Q: What is the target?

A: It is a bacterial L-rhamnose mutarotase, an enzyme that interconverts the two anomers of the sugar rhamnose. The binder is a 67-residue helical minibinder.

Q: The target sequence is: MSVEEQAFRMKLKRGAATEYRRRHDAIWPELVADMRARGICDYRIWLDEATGDLFAVIRRDPAITANAAPSAIVRRWWDFMADLMEVQADNAPLQSPLTSAFVWVGSR

The starting binder is: METLLERAERVLASGGDTPNHRYVKRELRKLARALRRGEDTPEVRADVNLYLDHWERVNAIEEAAAQ

Predicted complex (target, then binder):
Amino acid sequence: MSVEEQAFRMKLKRGAATEYRRRHDAIWPELVADMRARGICDYRIWLDEATGDLFAVIRRDPAITANAAPSAIVRRWWDFMADLMEVQADNAPLQSPLTSAFVWVGSR
Amino acid sequence: METLLERAERVLASGGDTPNHRYVKRELRKLARALRRGEDTPEVRADVNLYLDHWERVNAIEEAAAQ
């Protein structure tokens, strides 16, 4: 099985780390359903607390066809999270794509 | 034995005012309204149970944060 992998950086506002984690720990059931419907099988977010940099890696099944446009639930999640992070005018998180530099798979 | 509507209304009447609490109450309020209108379908019942379970998850998360 092949998966598509994307990585990107976002920026958390100062002092927002604990609440950011708390809101994700209570991620909305509707948002989880939306991620599954889009073929997302793994979504990891790492935080550099010193800088507020967030590093996200999404792994997705490319066989699942999904709209490029964000869904209504994603837009509501953006609005919900906008007070914690740097966002565009429509509350989409500011994102900087990252280029894969190295991959080693240790399992046989 | 408490009905799903009674359980939802008990949550709606309880404390909790964090953003996570407010999200769950918003969704349960919509579902409770549907139940009161007689829209007691398997889908509505499943959603009520889903958000009642999520309420307990939120309480656990918010209690841990208060320590």

Where do they meet?

A: At a mostly helical patch of the target, running from Glu19 to Glu30 and taking in Ile73, Arg76 and Phe80. Its Ala26, Trp28, Pro29 and Phe80 offer nonpolar surface among charged side chains, and the binder faces them with its second and third helices. Every structure and binding outcome here is computed, and none rests on experiment.

Q: What is the expected binding outcome of P19I?

A: Probably much diminished binding. In the binder's second helix, Ile19 rests against target Arg23 and Phe80 just as proline does, but neighboring Asn20 loses its hydrogen bond to the backbone of target Arg22. Proline's rigidity may hold that neighbor in position.

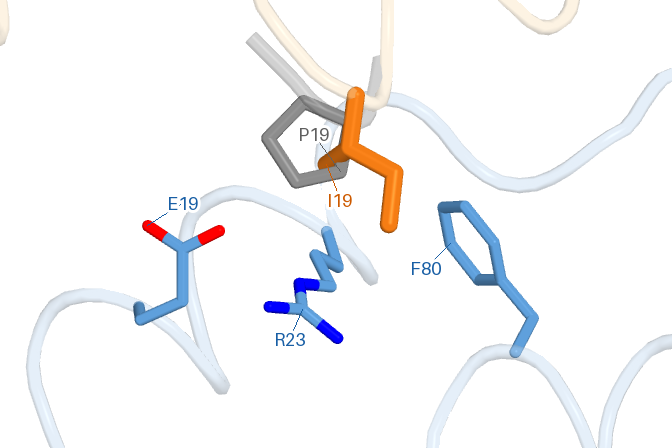
P19I near target Glu19, Arg23 and Phe80, with the old side chain gray, the new one orange and target residues blue. Dashes in these pictures mark polar contacts in a single prediction; a bond that most other predictions lack is treated as absent in the text.

Q: After the E27V mutation, does predicted binding go down?

A: No, it goes up, and this mutant becomes the running best. Binder Glu27, in the second helix, forms a salt bridge with target Arg76 but also lies near the like charge of target Glu30. Valine makes no lasting contact, and binder Lys30 no longer sits close to Arg76. Relief from repulsion plausibly outweighs the lost bridge.

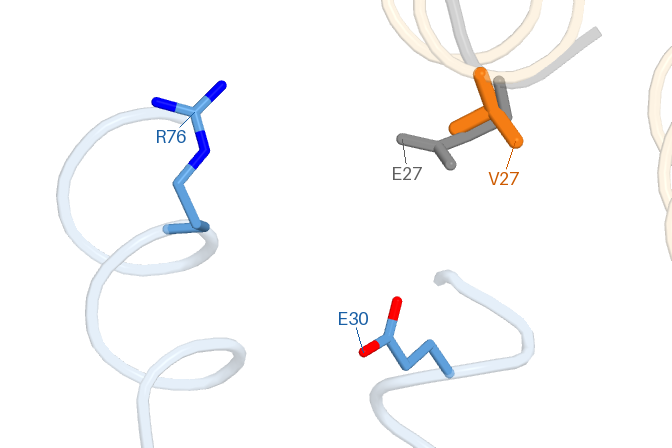
E27V with target Glu30 and Arg76.

Q: With Y23E added, is the binder predicted to attach better?

A: No, about as before, so the mutation is not kept. Tyr23, in the binder's second helix, leans on target Trp28. Glutamate keeps that contact, reaches Phe80 and pairs with Arg76, which may just compensate for losing the aromatic ring.

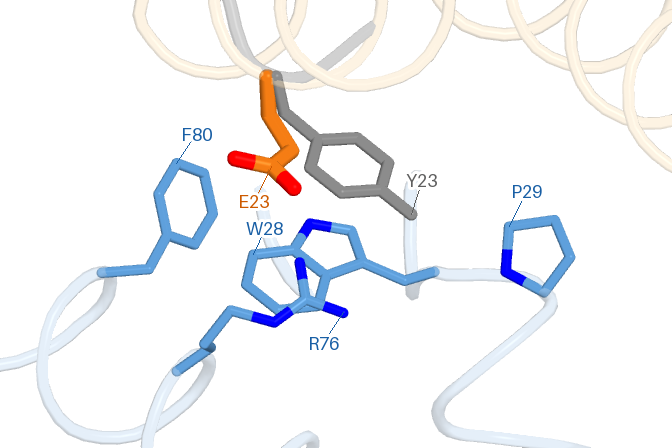
Y23E with target Trp28, Pro29, Arg76 and Phe80.

Q: Up, down or flat: how does H54I with I61W affect predicted binding?

A: Far down, with no reliable bound arrangement. Both sit in the binder's third helix. His54 hydrogen-bonds to the backbone of target Ala26 and touches Pro29, while Ile61 covers Arg22, Asp25 and Ala26. Isoleucine cannot make that bond and tryptophan may be too bulky, but the two effects cannot be separated.

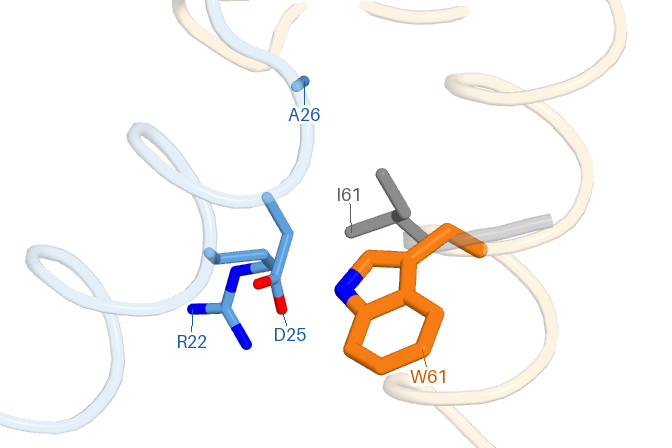
I61W laid onto the earlier pose, with target Arg22, Asp25 and Ala26.

Q: Does Y23R sacrifice predicted binding strength?

A: Yes, heavily, and the binder's placement becomes uncertain. Tyrosine and glutamate both fit against target Trp28. Arginine may be unwelcome because it brings positive charge near target Arg76.

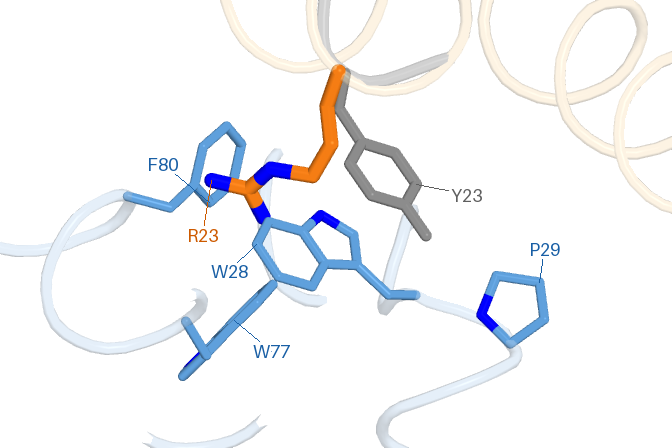
Y23R laid onto the earlier pose, with target Trp28, Pro29, Trp77 and Phe80.

Q: What is the expected outcome of R57M?

A: Probably far weaker binding, with no dependable complex. From the binder's third helix, Arg57 donates a hydrogen bond to the backbone of target Asp25. Methionine is also long but has no donor, which may explain the drop.

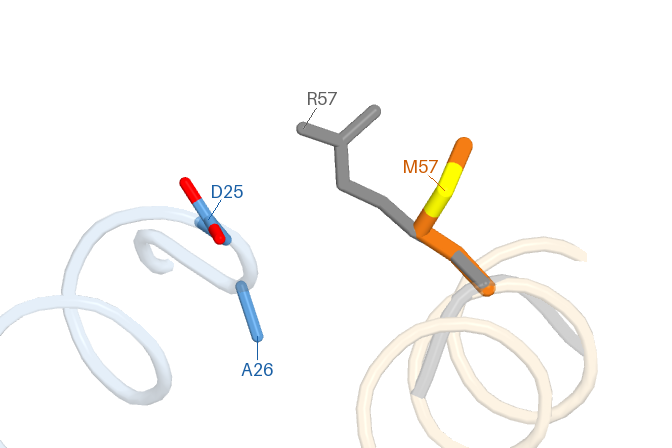
R57M laid onto the earlier pose, with target Asp25 and Ala26.

Q: Does modelled binding go down after I61L?

A: Yes, it does. Leucine still meets target Asp25 and Ala26 but gives up isoleucine's contact with Arg22. The two are the same size, so the position of the branch seems to matter.

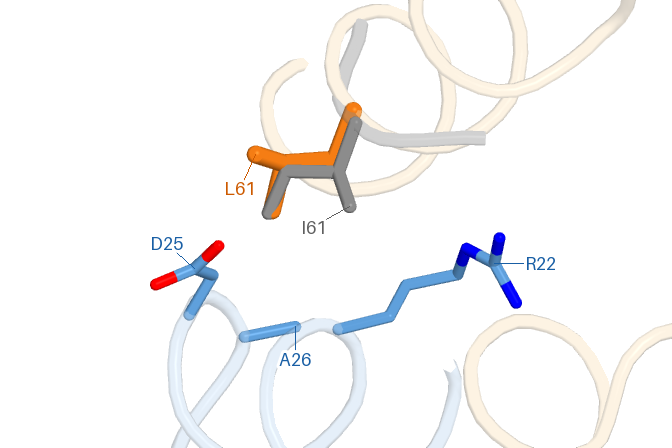
I61L with target Arg22, Asp25 and Ala26.

Q: Is the R57D mutant predicted to attach better?

A: No, much less well, and it finds no convincing position. Aspartate is short, cannot replace arginine's hydrogen bond to the target backbone, and would put a negative charge near target Asp25.

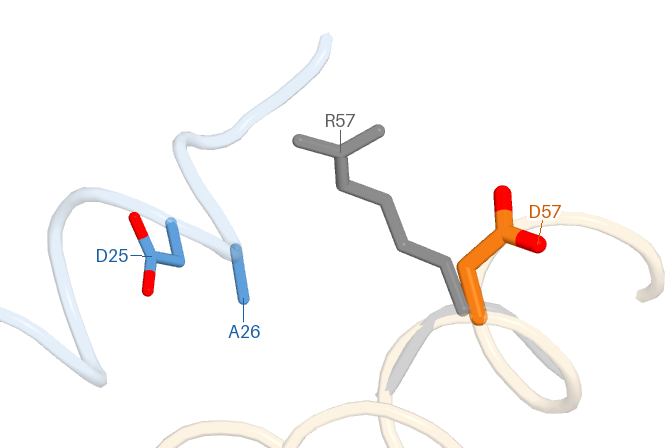
R57D laid onto the earlier pose, with target Asp25 and Ala26.

Q: Is predicted binding up, down or flat with E62K?

A: Sharply down, with no trustworthy docking. Glu62, in the binder's third helix, lies against target Arg22 and forms a salt bridge with it. Lysine presumably turns that attraction into repulsion.

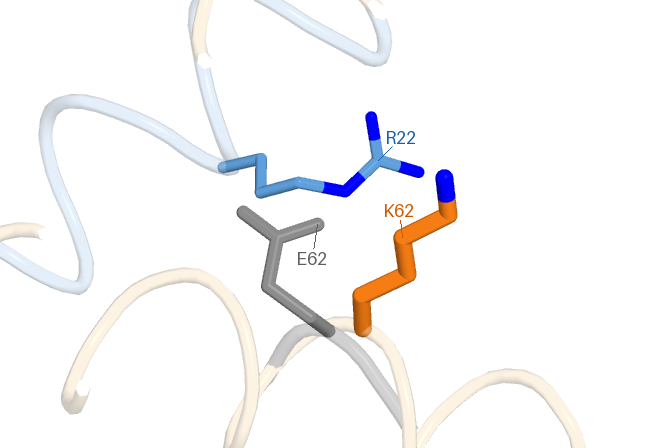
E62K with target Arg22.

Q: Does Y23N cost binding strength in the prediction?

A: Yes, a great deal, and the binding mode is left unresolved. Asparagine may be too short to cover target Trp28, and it lacks the charge with which glutamate engages Arg76.

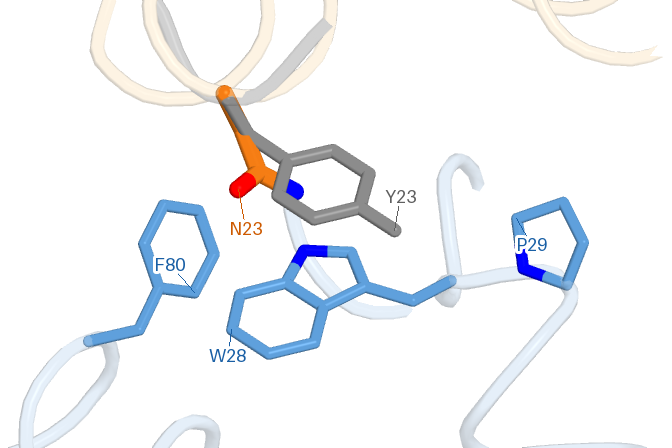
Y23N laid onto the earlier pose, with target Trp28, Pro29 and Phe80.

Q: What is expected of V58N?

A: Probably greatly reduced binding, with no secure placement. Val58, in the binder's third helix, only grazes target Ala26, so its contacts do not explain so large a loss.

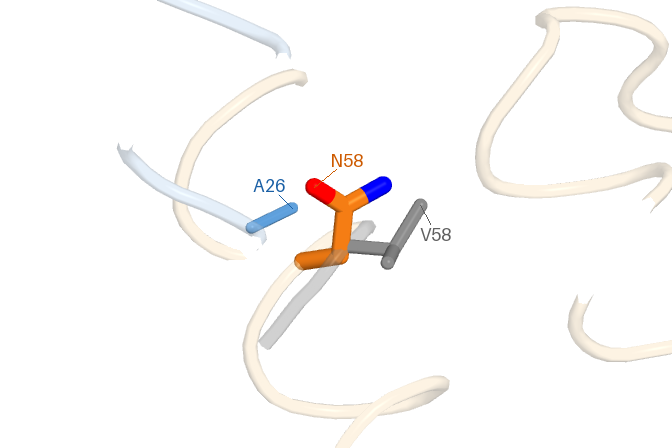
V58N laid onto the earlier pose, with target Ala26.

Q: And after V58A, does computed binding fall?

A: Yes, steeply. Alanine has no steady hold on the target. Binder Tyr23 gains contact with target Pro29 and a hydrogen bond to Glu30, while binder Glu62 stops packing against target Arg22. Since asparagine also fares badly, valine's nonpolar bulk may help seat the helix.

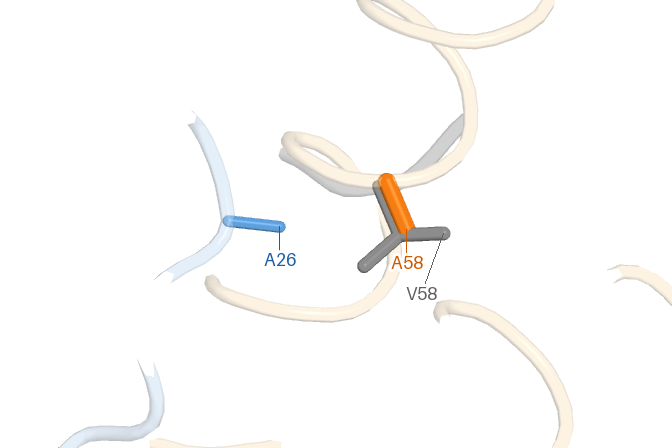
V58A with target Ala26.

Q: Is attachment predicted to improve with K30R?

A: No, it stays about the same, and lysine is retained. In the running best, this second-helix lysine has no persistent target contact, and arginine merely brushes target Glu30. Little changes at the interface.

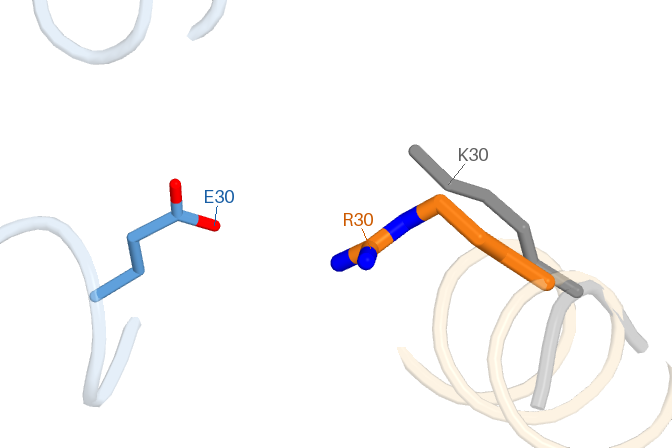
K30R with target Glu30.

Q: Up, down or flat for predicted binding with Y51H and R57Q together?

A: Up, and this mutant is the new running best. In the binder's third helix, Tyr51 rests on target Pro29, whereas His51 lies against Glu30 and hydrogen-bonds to it. Binder Tyr23 also gains a hydrogen bond to that glutamate. Gln57 preserves the bond to the Asp25 backbone, suggesting that this position needs a long donor more than a charge. Neither mutation appears alone, so the gain belongs to the pair.

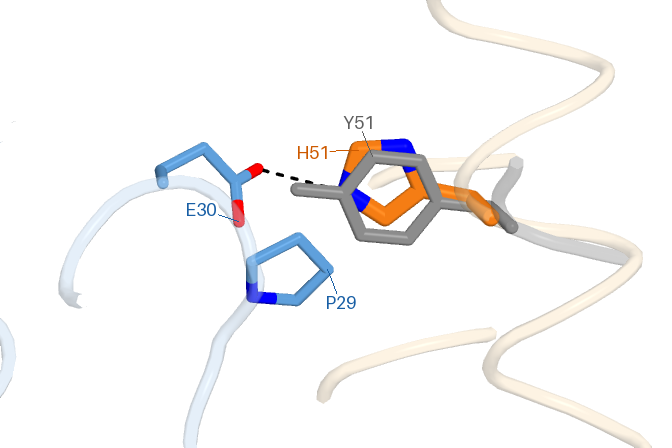
Y51H with target Pro29 and Glu30.

Q: Does adding I61K sacrifice modelled strength?

A: Yes, it does. Of isoleucine's partners on the target, lysine keeps only Asp25, and binder Glu62 loses both its packing and its salt bridge with target Arg22. As with leucine, losing touch with Arg22 may be the cost.

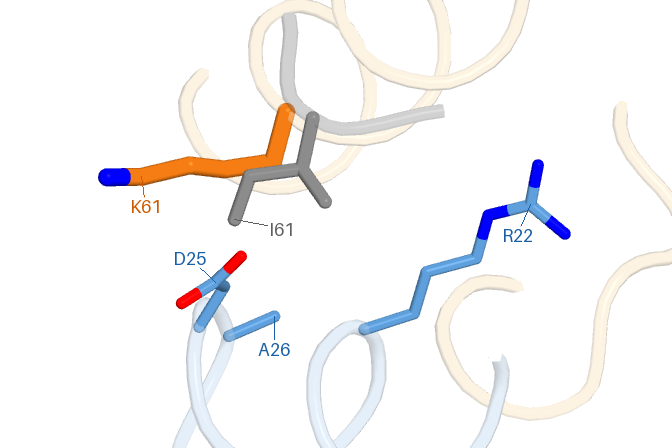
I61K with target Arg22, Asp25 and Ala26.

Q: What is the expected outcome of Y23N with K30P?

A: Probably much poorer binding, with no well-defined complex. The mutant gives up the tyrosine that meets target Trp28 and Glu30. Binder Lys30 is near target Arg76 again in the running best, but proline would remove that charge at the risk of kinking the helix. Y23N alone is already very damaging in the earlier design, so proline's share is unclear.

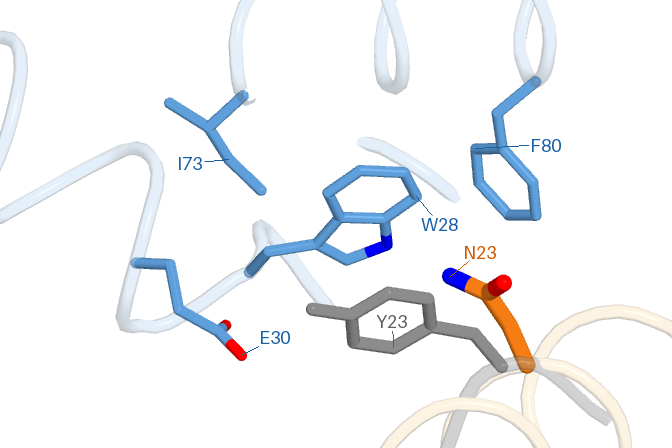
Y23N laid onto the earlier pose, with target Trp28, Glu30, Ile73 and Phe80.

Q: After N20W with E62W, does predicted binding go down?

A: Yes, a long way, and no credible arrangement emerges. Binder Asn20 touches target Ala26 and bonds to the backbone of Arg22, whose side chain pairs with binder Glu62. The tryptophans replace both polar partners and may crowd the site, though either could be responsible.

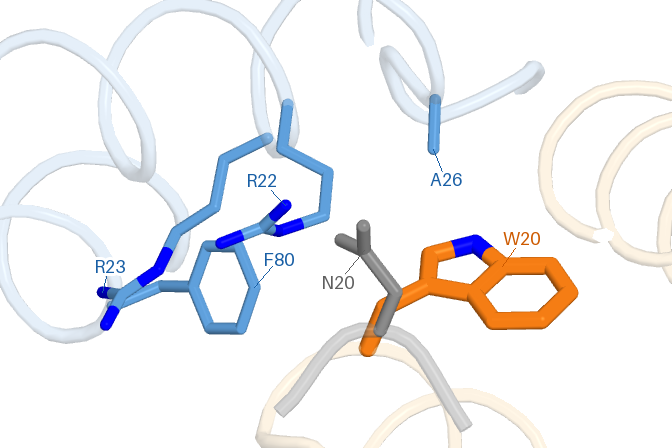
N20W laid onto the earlier pose, with target Arg22, Arg23, Ala26 and Phe80.

Q: Which design is best overall?

A: The one carrying E27V, Y51H and R57Q. It is predicted to bind better than the starting binder, through a confidently modelled interface.

Its sequence is: METLLERAERVLASGGDTPNHRYVKRVLRKLARALRRGEDTPEVRADVNLHLDHWEQVNAIEEAAAQ

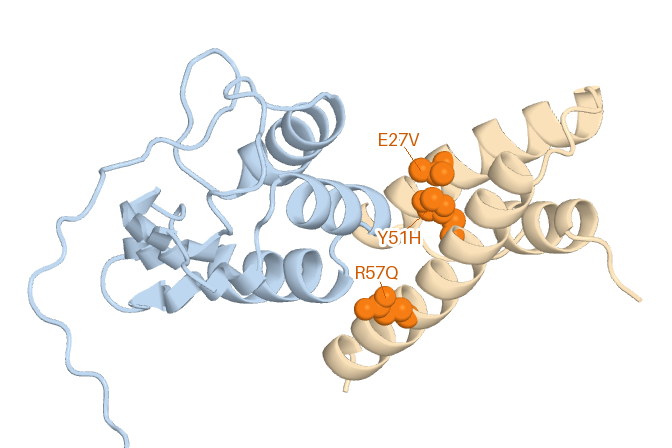
The final complex, with the target pale blue, the binder pale orange and side chains that differ from the start as orange spheres.

Q: What does this target want from a binder?

A: The predictions favor hydrogen bonds to its exposed backbone: from binder Asn20 to Arg22, His54 to Ala26, and a long donor such as Gln57 or Arg57 to Asp25. They favor Ile61 and an acidic Glu62 against target Arg22, with Pro19 and Val58 left in place. Binder position 23 suits tyrosine or glutamate against target Trp28. Near target Glu30, they prefer valine to glutamate at binder position 27, and favor His51 when it comes with Gln57.

They disfavor positive charge at binder positions 23, 61 and 62, asparagine at 23, a side chain without a donor at 57, and the tryptophan-bearing double mutants. Even a salt bridge can be worth giving up when it brings a like charge close to the target.